The target is a bacterial ferredoxin.

Target sequence: MPHVVTEKCIKCKYTECVESCPVSCFHEGQNMVVIDPDTCIDCGVCETTCPIGACVADSDPQAAAFADLNREYAAKWPSISSKKAPFDDADAWKDVPNKAKDHFSPEPGEGA

Starting minibinder sequence: SLKEYKRLGTLFIAELFKLVMKQVKPKDRKEVIRIHKRIMREFRNELDNIKDPKKFLKDFKNAVKEELKDYITDPEKLEDLYKEYLKKLN

Predicted structure:
């Protein structure tokens, strides 16, 4: 079962997961990245490399809440295969609760 | 520790698959990903509970070389990566 990006990524976008992914399964929104579940090989490197724990295994209790979001927006947002700088204020946002409810942006990122 | 072995194994797996994917033609990408998924299923329990990390690295590298042999044009790159990771265990 594929890994899933949770709401912890919102307004942080550290993108260590993007750099580490062997199959480039990430897609970029304006303020987070998501995983294409059909491309993900479930290796777990994104979970290992994300500094804030935004990427989780399917077995993680958080995964079910965000699996549909990842699938929907992987289909809409452009691919991203190169690491980018996190937002300047990413550290201030990493532990803010309820970011999917309050801060999610459906807008695409630049990708690439 | 078991956590450190899983981290090392996960990083090795990812780098090994990157080497394979760099060699794969666009038309073969879906099939190679399907094979990678099968290899991950075969090794999931061992990765989560590594007792012998040197054996894990060897067995995983050999499985990739065998199951993806039709897509790997430079298997020595995989051997070089394996040797690099063996040094991290010493």
């Amino acid at each position: 079962m594929p890994h899933v990006v949770t709401e912890k990524c919102i307004k942080c976008k550290y993108t260590e997961c993007v750099e580490s992914c062997p199959v480039s399964c990430f897609h970029e929104g304006q303020n987070m990245v998501v995983i294409d579940p059909d491309t993900c090989i479930d290796c777990g490197v994104c979970e290992t490399t994300c500094p804030i724990g935004a990427c989780v295994a399917d077995s993680d209790p958080q995964a079910a809440a965000f699996a549909d979001l990842n699938r929907e927006y992987a289909a809409k947002w452009p691919s991203i295969s190169s690491k980018k700088a996190p937002f300047d204020d990413a550290d201030a946002w990493k532990d803010v609760p309820n970011k999917a409810k309050d801060h999610f942006s459906p807008e695409p990122g630049e990708g690439a | 520790s078991l956590k450190e072995y899983k981290r090392l194994g996960t990083l090795f797996i990812a780098e090994l698959f990157k080497l394979v994917m760099k060699q794969v033609k666009p038309k073969d990408r879906k099939e190679v990903i399907r094979i990678h998924k099968r290899i991950m299923r075969e090794f999931r329990n061992e990765l989560d509970n590594i007792k012998d990390p040197k054996k894990f690295l060897k067995d995983f590298k050999n499985a990739v070389k065998e199951e993806l042999k039709d897509y790997i044009t430079d298997p020595e790159k995989l051997e070089d990566l394996y040797k690099e990771y063996l040094k991290k265990l010493n």

Every structure and binding outcome described here comes from computation rather than experiment.

Are I33M and H36F, made together in the binder's second helix, predicted to help or harm binding?

Result: They harm it in the model. Position 33 still only grazes the target's Val23, Thr39 and Ile41, and Phe36 rests against Ile41 as His36 did. Elsewhere, binder Lys6 gains a salt bridge to target Glu47, and binder Thr10 a hydrogen bond to target Thr48. However, the binder's Lys18 and Arg29 lose their hydrogen bonds to the target backbone, which may outweigh those gains. Neither swap can be blamed alone. The starting design remains the parent, the best so far, which changes only when a design beats it.

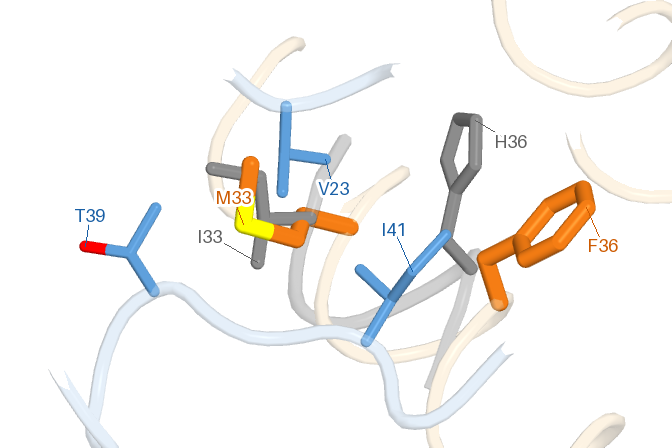
I33M and H36F beside target Val23, Thr39 and Ile41, with old side chains gray, new ones orange and target residues blue. Throughout, dashed lines are the polar contacts of just the one model drawn; the text goes by what most predictions agree on, which may be fewer bonds.

Is M40F, also in the second helix, a predicted upgrade over the parent?

Result: No, it is a large predicted downgrade. The binder's Met40 lies against target Cys43, whereas the Phe40 design has no reliable placement on the target. A rigid ring may not fit where a flexible chain does.

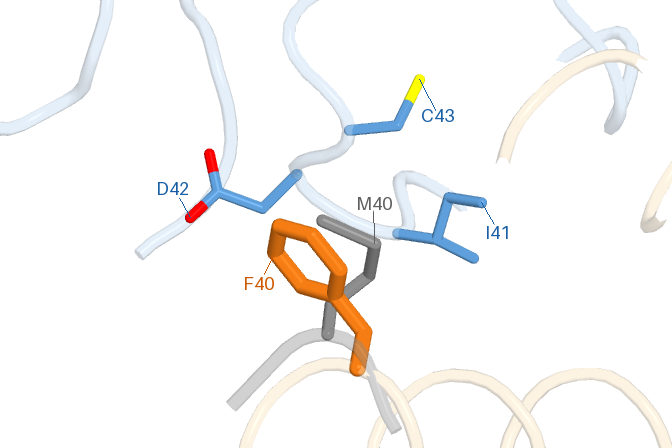
M40F with target Ile41, Asp42 and Cys43.

Is K37L, in the same helix, expected to increase affinity?

Result: No, a large decrease is expected. Binder Lys37 hydrogen-bonds to the backbone of target Asp38 and leans on target Ile41. With leucine, the modelled complex becomes uncertain, plausibly because its side chain cannot donate that bond.

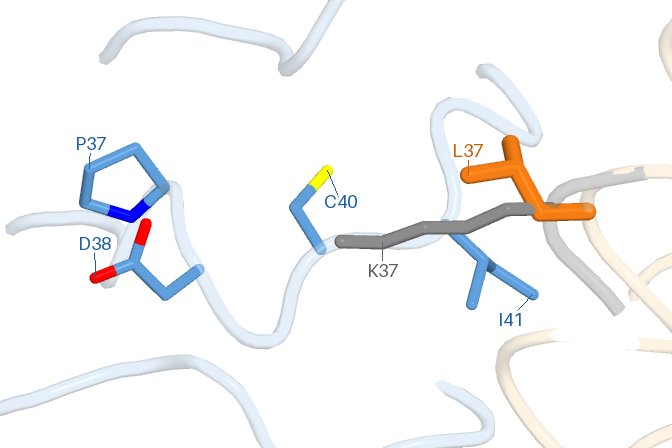
K37L with target Pro37, Asp38, Cys40 and Ile41.

Suppose L68F and E76Q enter the binder's third and fourth helices, respectively. Is binding predicted to drop?

Result: No, it is predicted to rise. Neither position keeps steady contact with the target before or after, so the contacts do not explain the gain, and neither swap can be credited alone. Both join the parent.

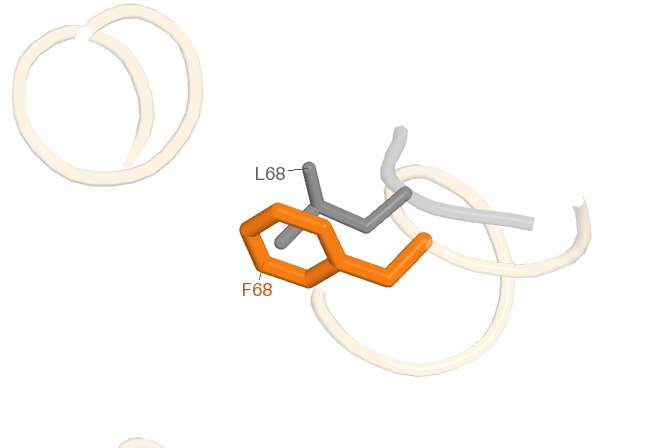
L68F, with no target residue near enough to draw.

What do A14N and F17L, together in the first helix, do to predicted complex formation?

Result: It is predicted to be strongly disfavored. In the parent, Ala14 meets target Val45, while Phe17 covers target Pro22 and Ile41. The new design finds no dependable docking position. A larger, polar asparagine may suit this nonpolar patch poorly, or leucine may cover too little of it; their effects cannot be separated.

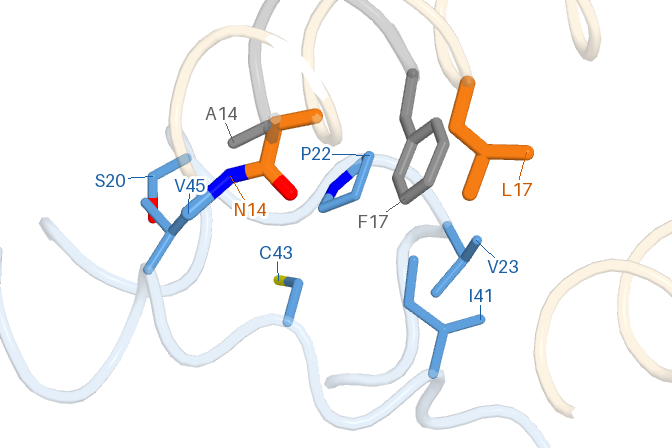
A14N and F17L with target Ser20, Pro22, Val23, Ile41, Cys43 and Val45.

Does M40L help or harm modelled binding?

Result: It harms modelled binding greatly. Binder Leu40 keeps methionine's contact with target Cys43 and adds target Ile41, so the contacts alone do not explain the loss. A branched side chain may fit less comfortably even while touching more.

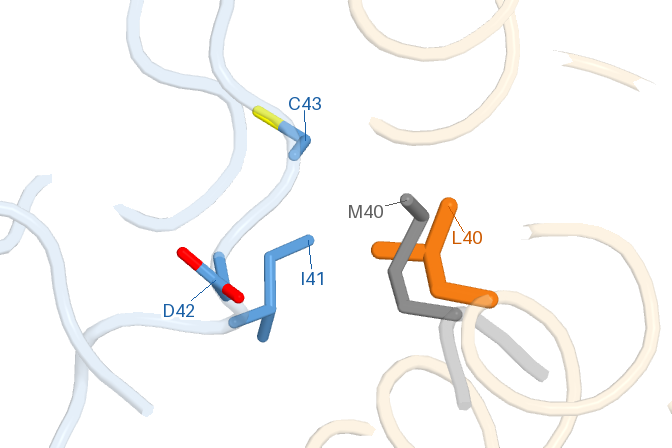
M40L beside target Ile41, Asp42 and Cys43.

Is M40I a predicted upgrade over the parent?

Result: No, it is a predicted downgrade, though milder than leucine. Binder Ile40 still sits against target Cys43, as methionine did. Since both are nonpolar, the difference probably lies in shape or flexibility.

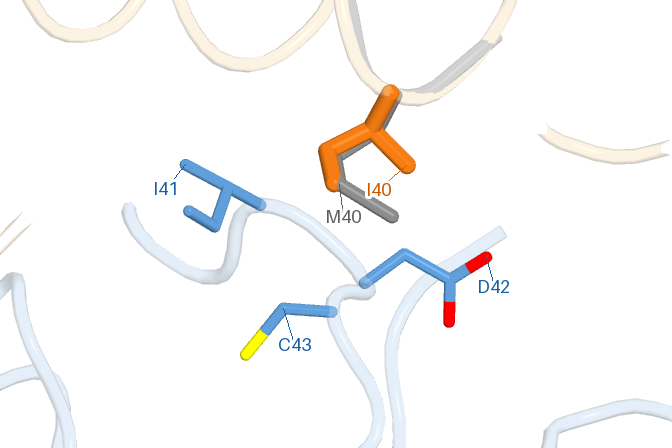
M40I beside target Ile41, Asp42 and Cys43.

Is M21Y, in the first helix, expected to increase affinity?

Result: No, a large decrease is expected. The binder's Met21 and its tyrosine replacement both rest on target Val23, leaving no obvious cause. The ring's bulk or its polar hydroxyl may be hard to accommodate there.

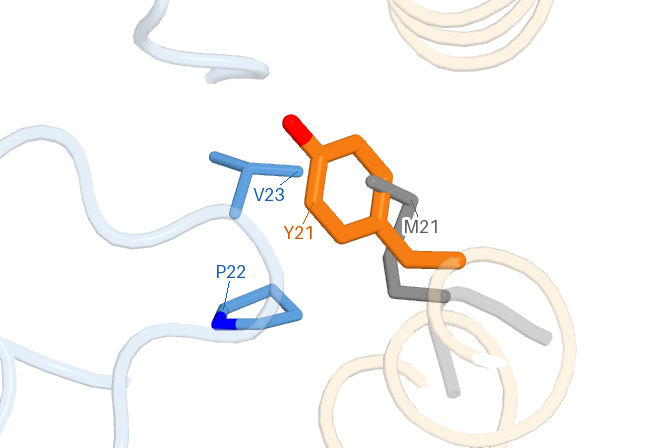
M21Y with target Pro22 and Val23.

Assume R44I is introduced in the second helix. Is binding predicted to drop?

Result: Yes, it is predicted to drop sharply. Binder Arg44 forms a salt bridge with target Asp42 and hydrogen-bonds to its backbone. Isoleucine's side chain can do neither, which may be why this design cannot be placed with confidence.

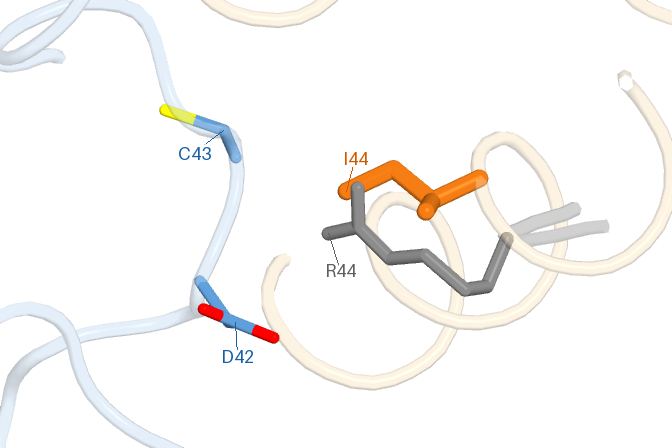
R44I, laid onto the parent's pose, with target Asp42 and Cys43.

How does Y5D, early in the first helix, affect predicted complex formation?

Result: Complex formation is predicted to be favored. Neither Tyr5 nor Asp5 of the binder consistently touches the target, so direct contacts offer no explanation for the benefit of trading a ring for a negative charge. Y5D is carried forward.

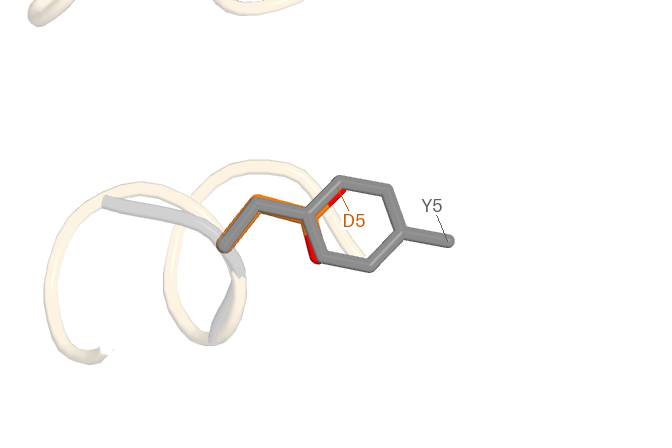
Y5D, with no target residue close enough to show.

Does E67N, in the third helix, help or harm predicted binding?

Result: Neither, really: predicted binding is about the same. The swap removes a negative charge at a binder position that has no lasting target contact in either form. The parent keeps Glu67.

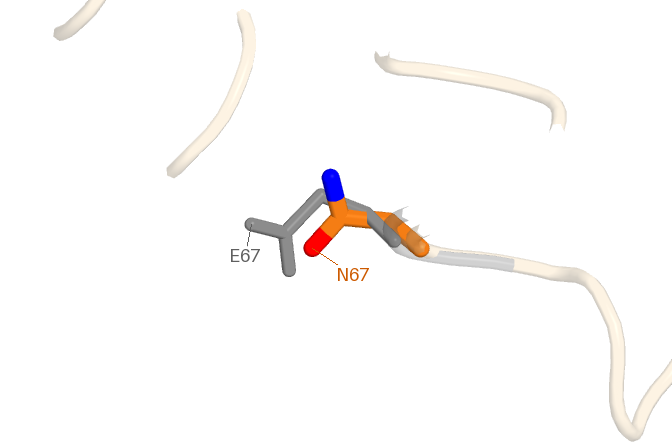
E67N, with no target residue within drawing range.

Is K37M a predicted upgrade over the parent?

Result: No, it is a steep predicted downgrade. Binder Met37 touches target Thr39 and Ile41 but loses lysine's hydrogen bond to the target's Asp38 backbone. Binder Ile33 also settles against Thr39, while binder Leu11 leaves target Thr48. Together with K37L, this suggests that nonpolar contact cannot replace lysine's charged, hydrogen-bonding tip.

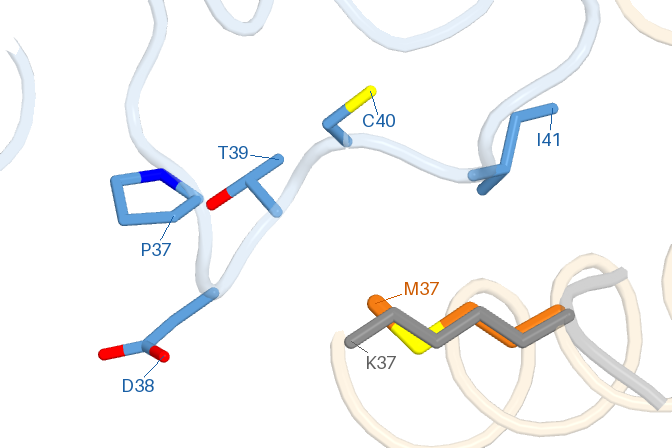
K37M with target Pro37, Asp38, Thr39, Cys40 and Ile41.

Is K18N, in the first helix, expected to increase affinity?

Result: No, a large decrease is expected. Binder Lys18 hydrogen-bonds to the backbone of target Glu19 and lies along target Ser20 and Pro22. Asn18 merely brushes Pro22. Asparagine can donate hydrogen bonds too, but it is probably too short to do so here.

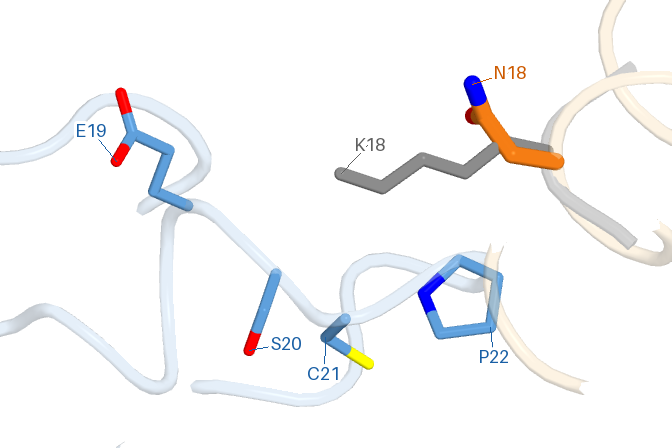
K18N with target Glu19, Ser20, Cys21 and Pro22.

Suppose M40Y is introduced. Is binding predicted to drop?

Result: Yes, a large drop is predicted. Where binder Met40 nestled against target Cys43, tyrosine yields no trustworthy bound arrangement. With rings and branched chains both faring worse, the site appears to prefer methionine's slender, flexible shape.

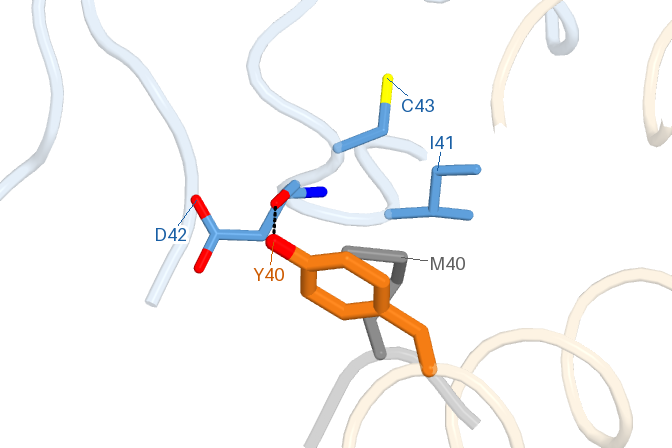
M40Y with target Ile41, Asp42 and Cys43.

What does R29H, in the second helix, do to predicted complex formation?

Result: It is predicted to be strongly disfavored. Binder Arg29 hydrogen-bonds to the backbone of target Val23, whereas His29 makes no stable contact, presumably for lack of reach. Binder Ile33 gains firmer contact with target Ile41, but that does not appear to compensate.

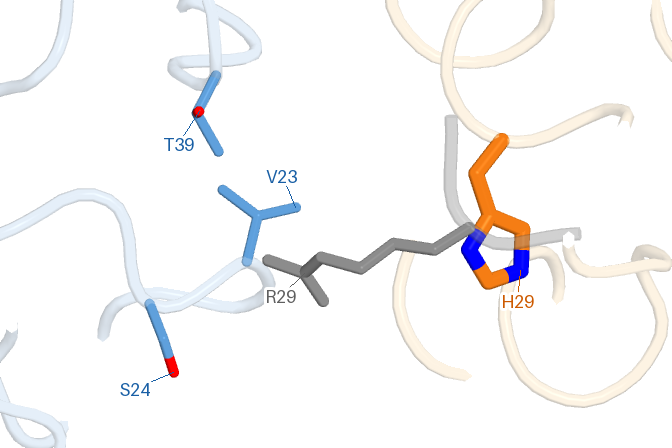
R29H with target Val23, Ser24 and Thr39.

Does L47N, farther along that helix, help or harm modelled binding?

Result: It harms modelled binding severely. Binder Leu47 only skims target Cys43, and Asn47 has no steady contact. The binder's Ala14 and Ile33 gain contact with target Pro22 and Ile41, respectively, while its Leu11 loses target Thr48. Such distant changes suggest that the polar swap shifts how the helices sit.

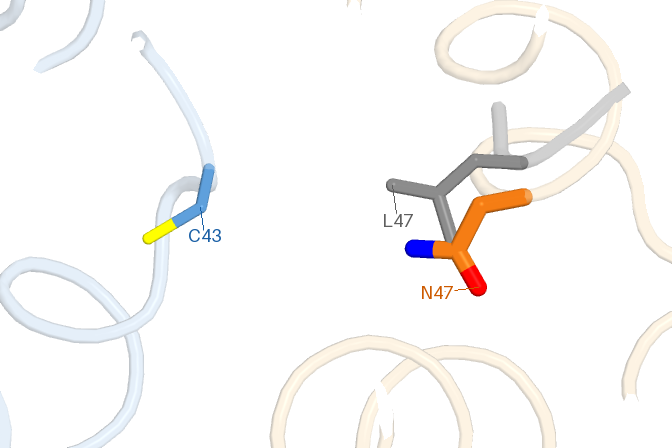
L47N with target Cys43.

Are I13A and M21F, together in the first helix, a predicted upgrade?

Result: No, they are a large predicted downgrade. In the parent, Ile13 lightly touches target Cys43 and Met21 leans on target Val23; afterward, the binder's placement is uncertain. A ring at position 21 may be unwelcome, as M21Y suggested, but shrinking Ile13 could also be responsible.

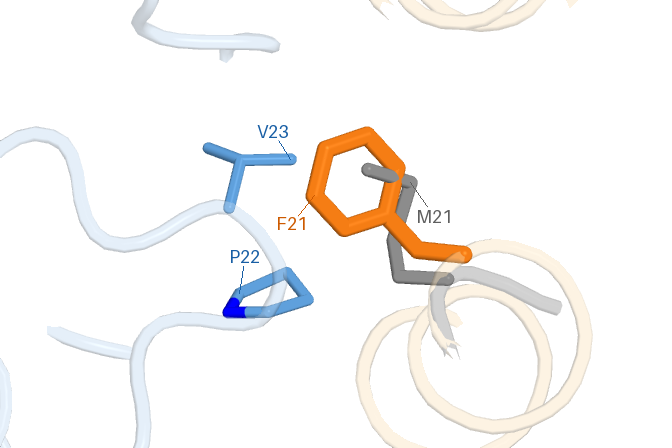
M21F with target Pro22 and Val23.

Is H36M expected to increase affinity?

Result: Yes, an increase is expected. Binder Met36 contacts target Ile41 just as histidine did, but a flexible, nonpolar chain may mold better around that hydrophobic residue. The earlier Phe36 design fared worse, though it also carried I33M and so is no clean comparison. H36M joins the parent.

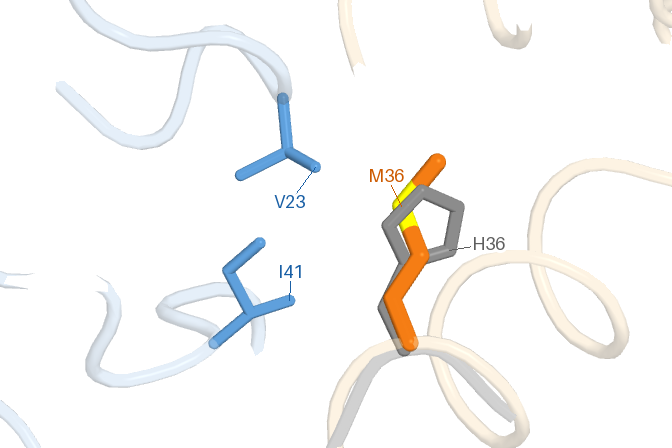
H36M with target Val23 and Ile41.

Assume T10I is introduced in the first helix. Is binding predicted to drop?

Result: No, it is predicted to stay about level. Binder Thr10 and Ile10 both sit against target Gly44 and Val45, suggesting that their shared branched shape matters more than threonine's hydroxyl. The swap is not kept.

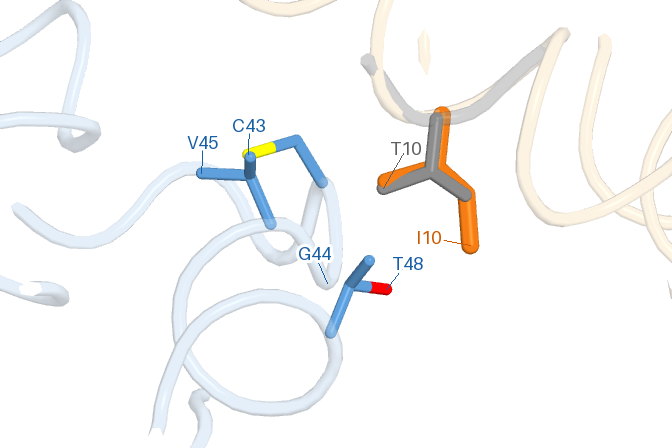
T10I with target Cys43, Gly44, Val45 and Thr48.

The best design overall carries Y5D, H36M, L68F and E76Q. It is predicted to bind far better than the starting design, and its interface is modelled with confidence.

Final sequence: SLKEDKRLGTLFIAELFKLVMKQVKPKDRKEVIRIMKRIMREFRNELDNIKDPKKFLKDFKNAVKEEFKDYITDPQKLEDLYKEYLKKLN

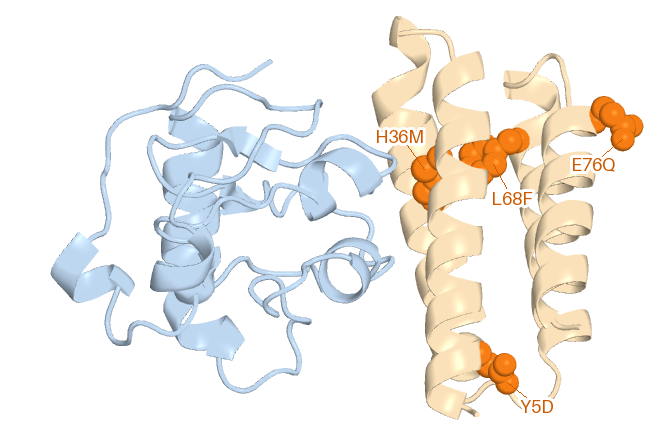
The whole final complex, with the target pale blue, the binder pale orange and side chains that differ from the start as orange spheres.

The predictions favor a binder whose first two helices cover the target's nonpolar patch of Pro22, Val23, Ile41, Cys43 and Val45. On the binder, they favor flexible methionines at position 36 against Ile41, at 40 against Cys43 and at 21 near Val23. Small Ala14 and aromatic Phe17 are best retained, though they were changed only as a pair. Position 10 accepts threonine or isoleucine, and the binder's Arg7 and Leu11 meet target Thr48 but were never varied.

Around that patch, the predictions favor long, positively charged hydrogen-bond donors. The binder's Lys18, Arg29, Lys37 and Arg44 reach the target backbone at Glu19, Val23, Asp38 and Asp42, respectively, with Arg44 also pairing with the charge of Asp42. The swaps to avoid are shorter or nonpolar replacements for these donors, rings or branched chains at 40, tyrosine and possibly other rings at 21, and asparagine in place of Leu47. Away from the interface, the predictions also favor Asp5 and the Phe68 and Gln76 pair in the binder, for reasons the contacts do not reveal.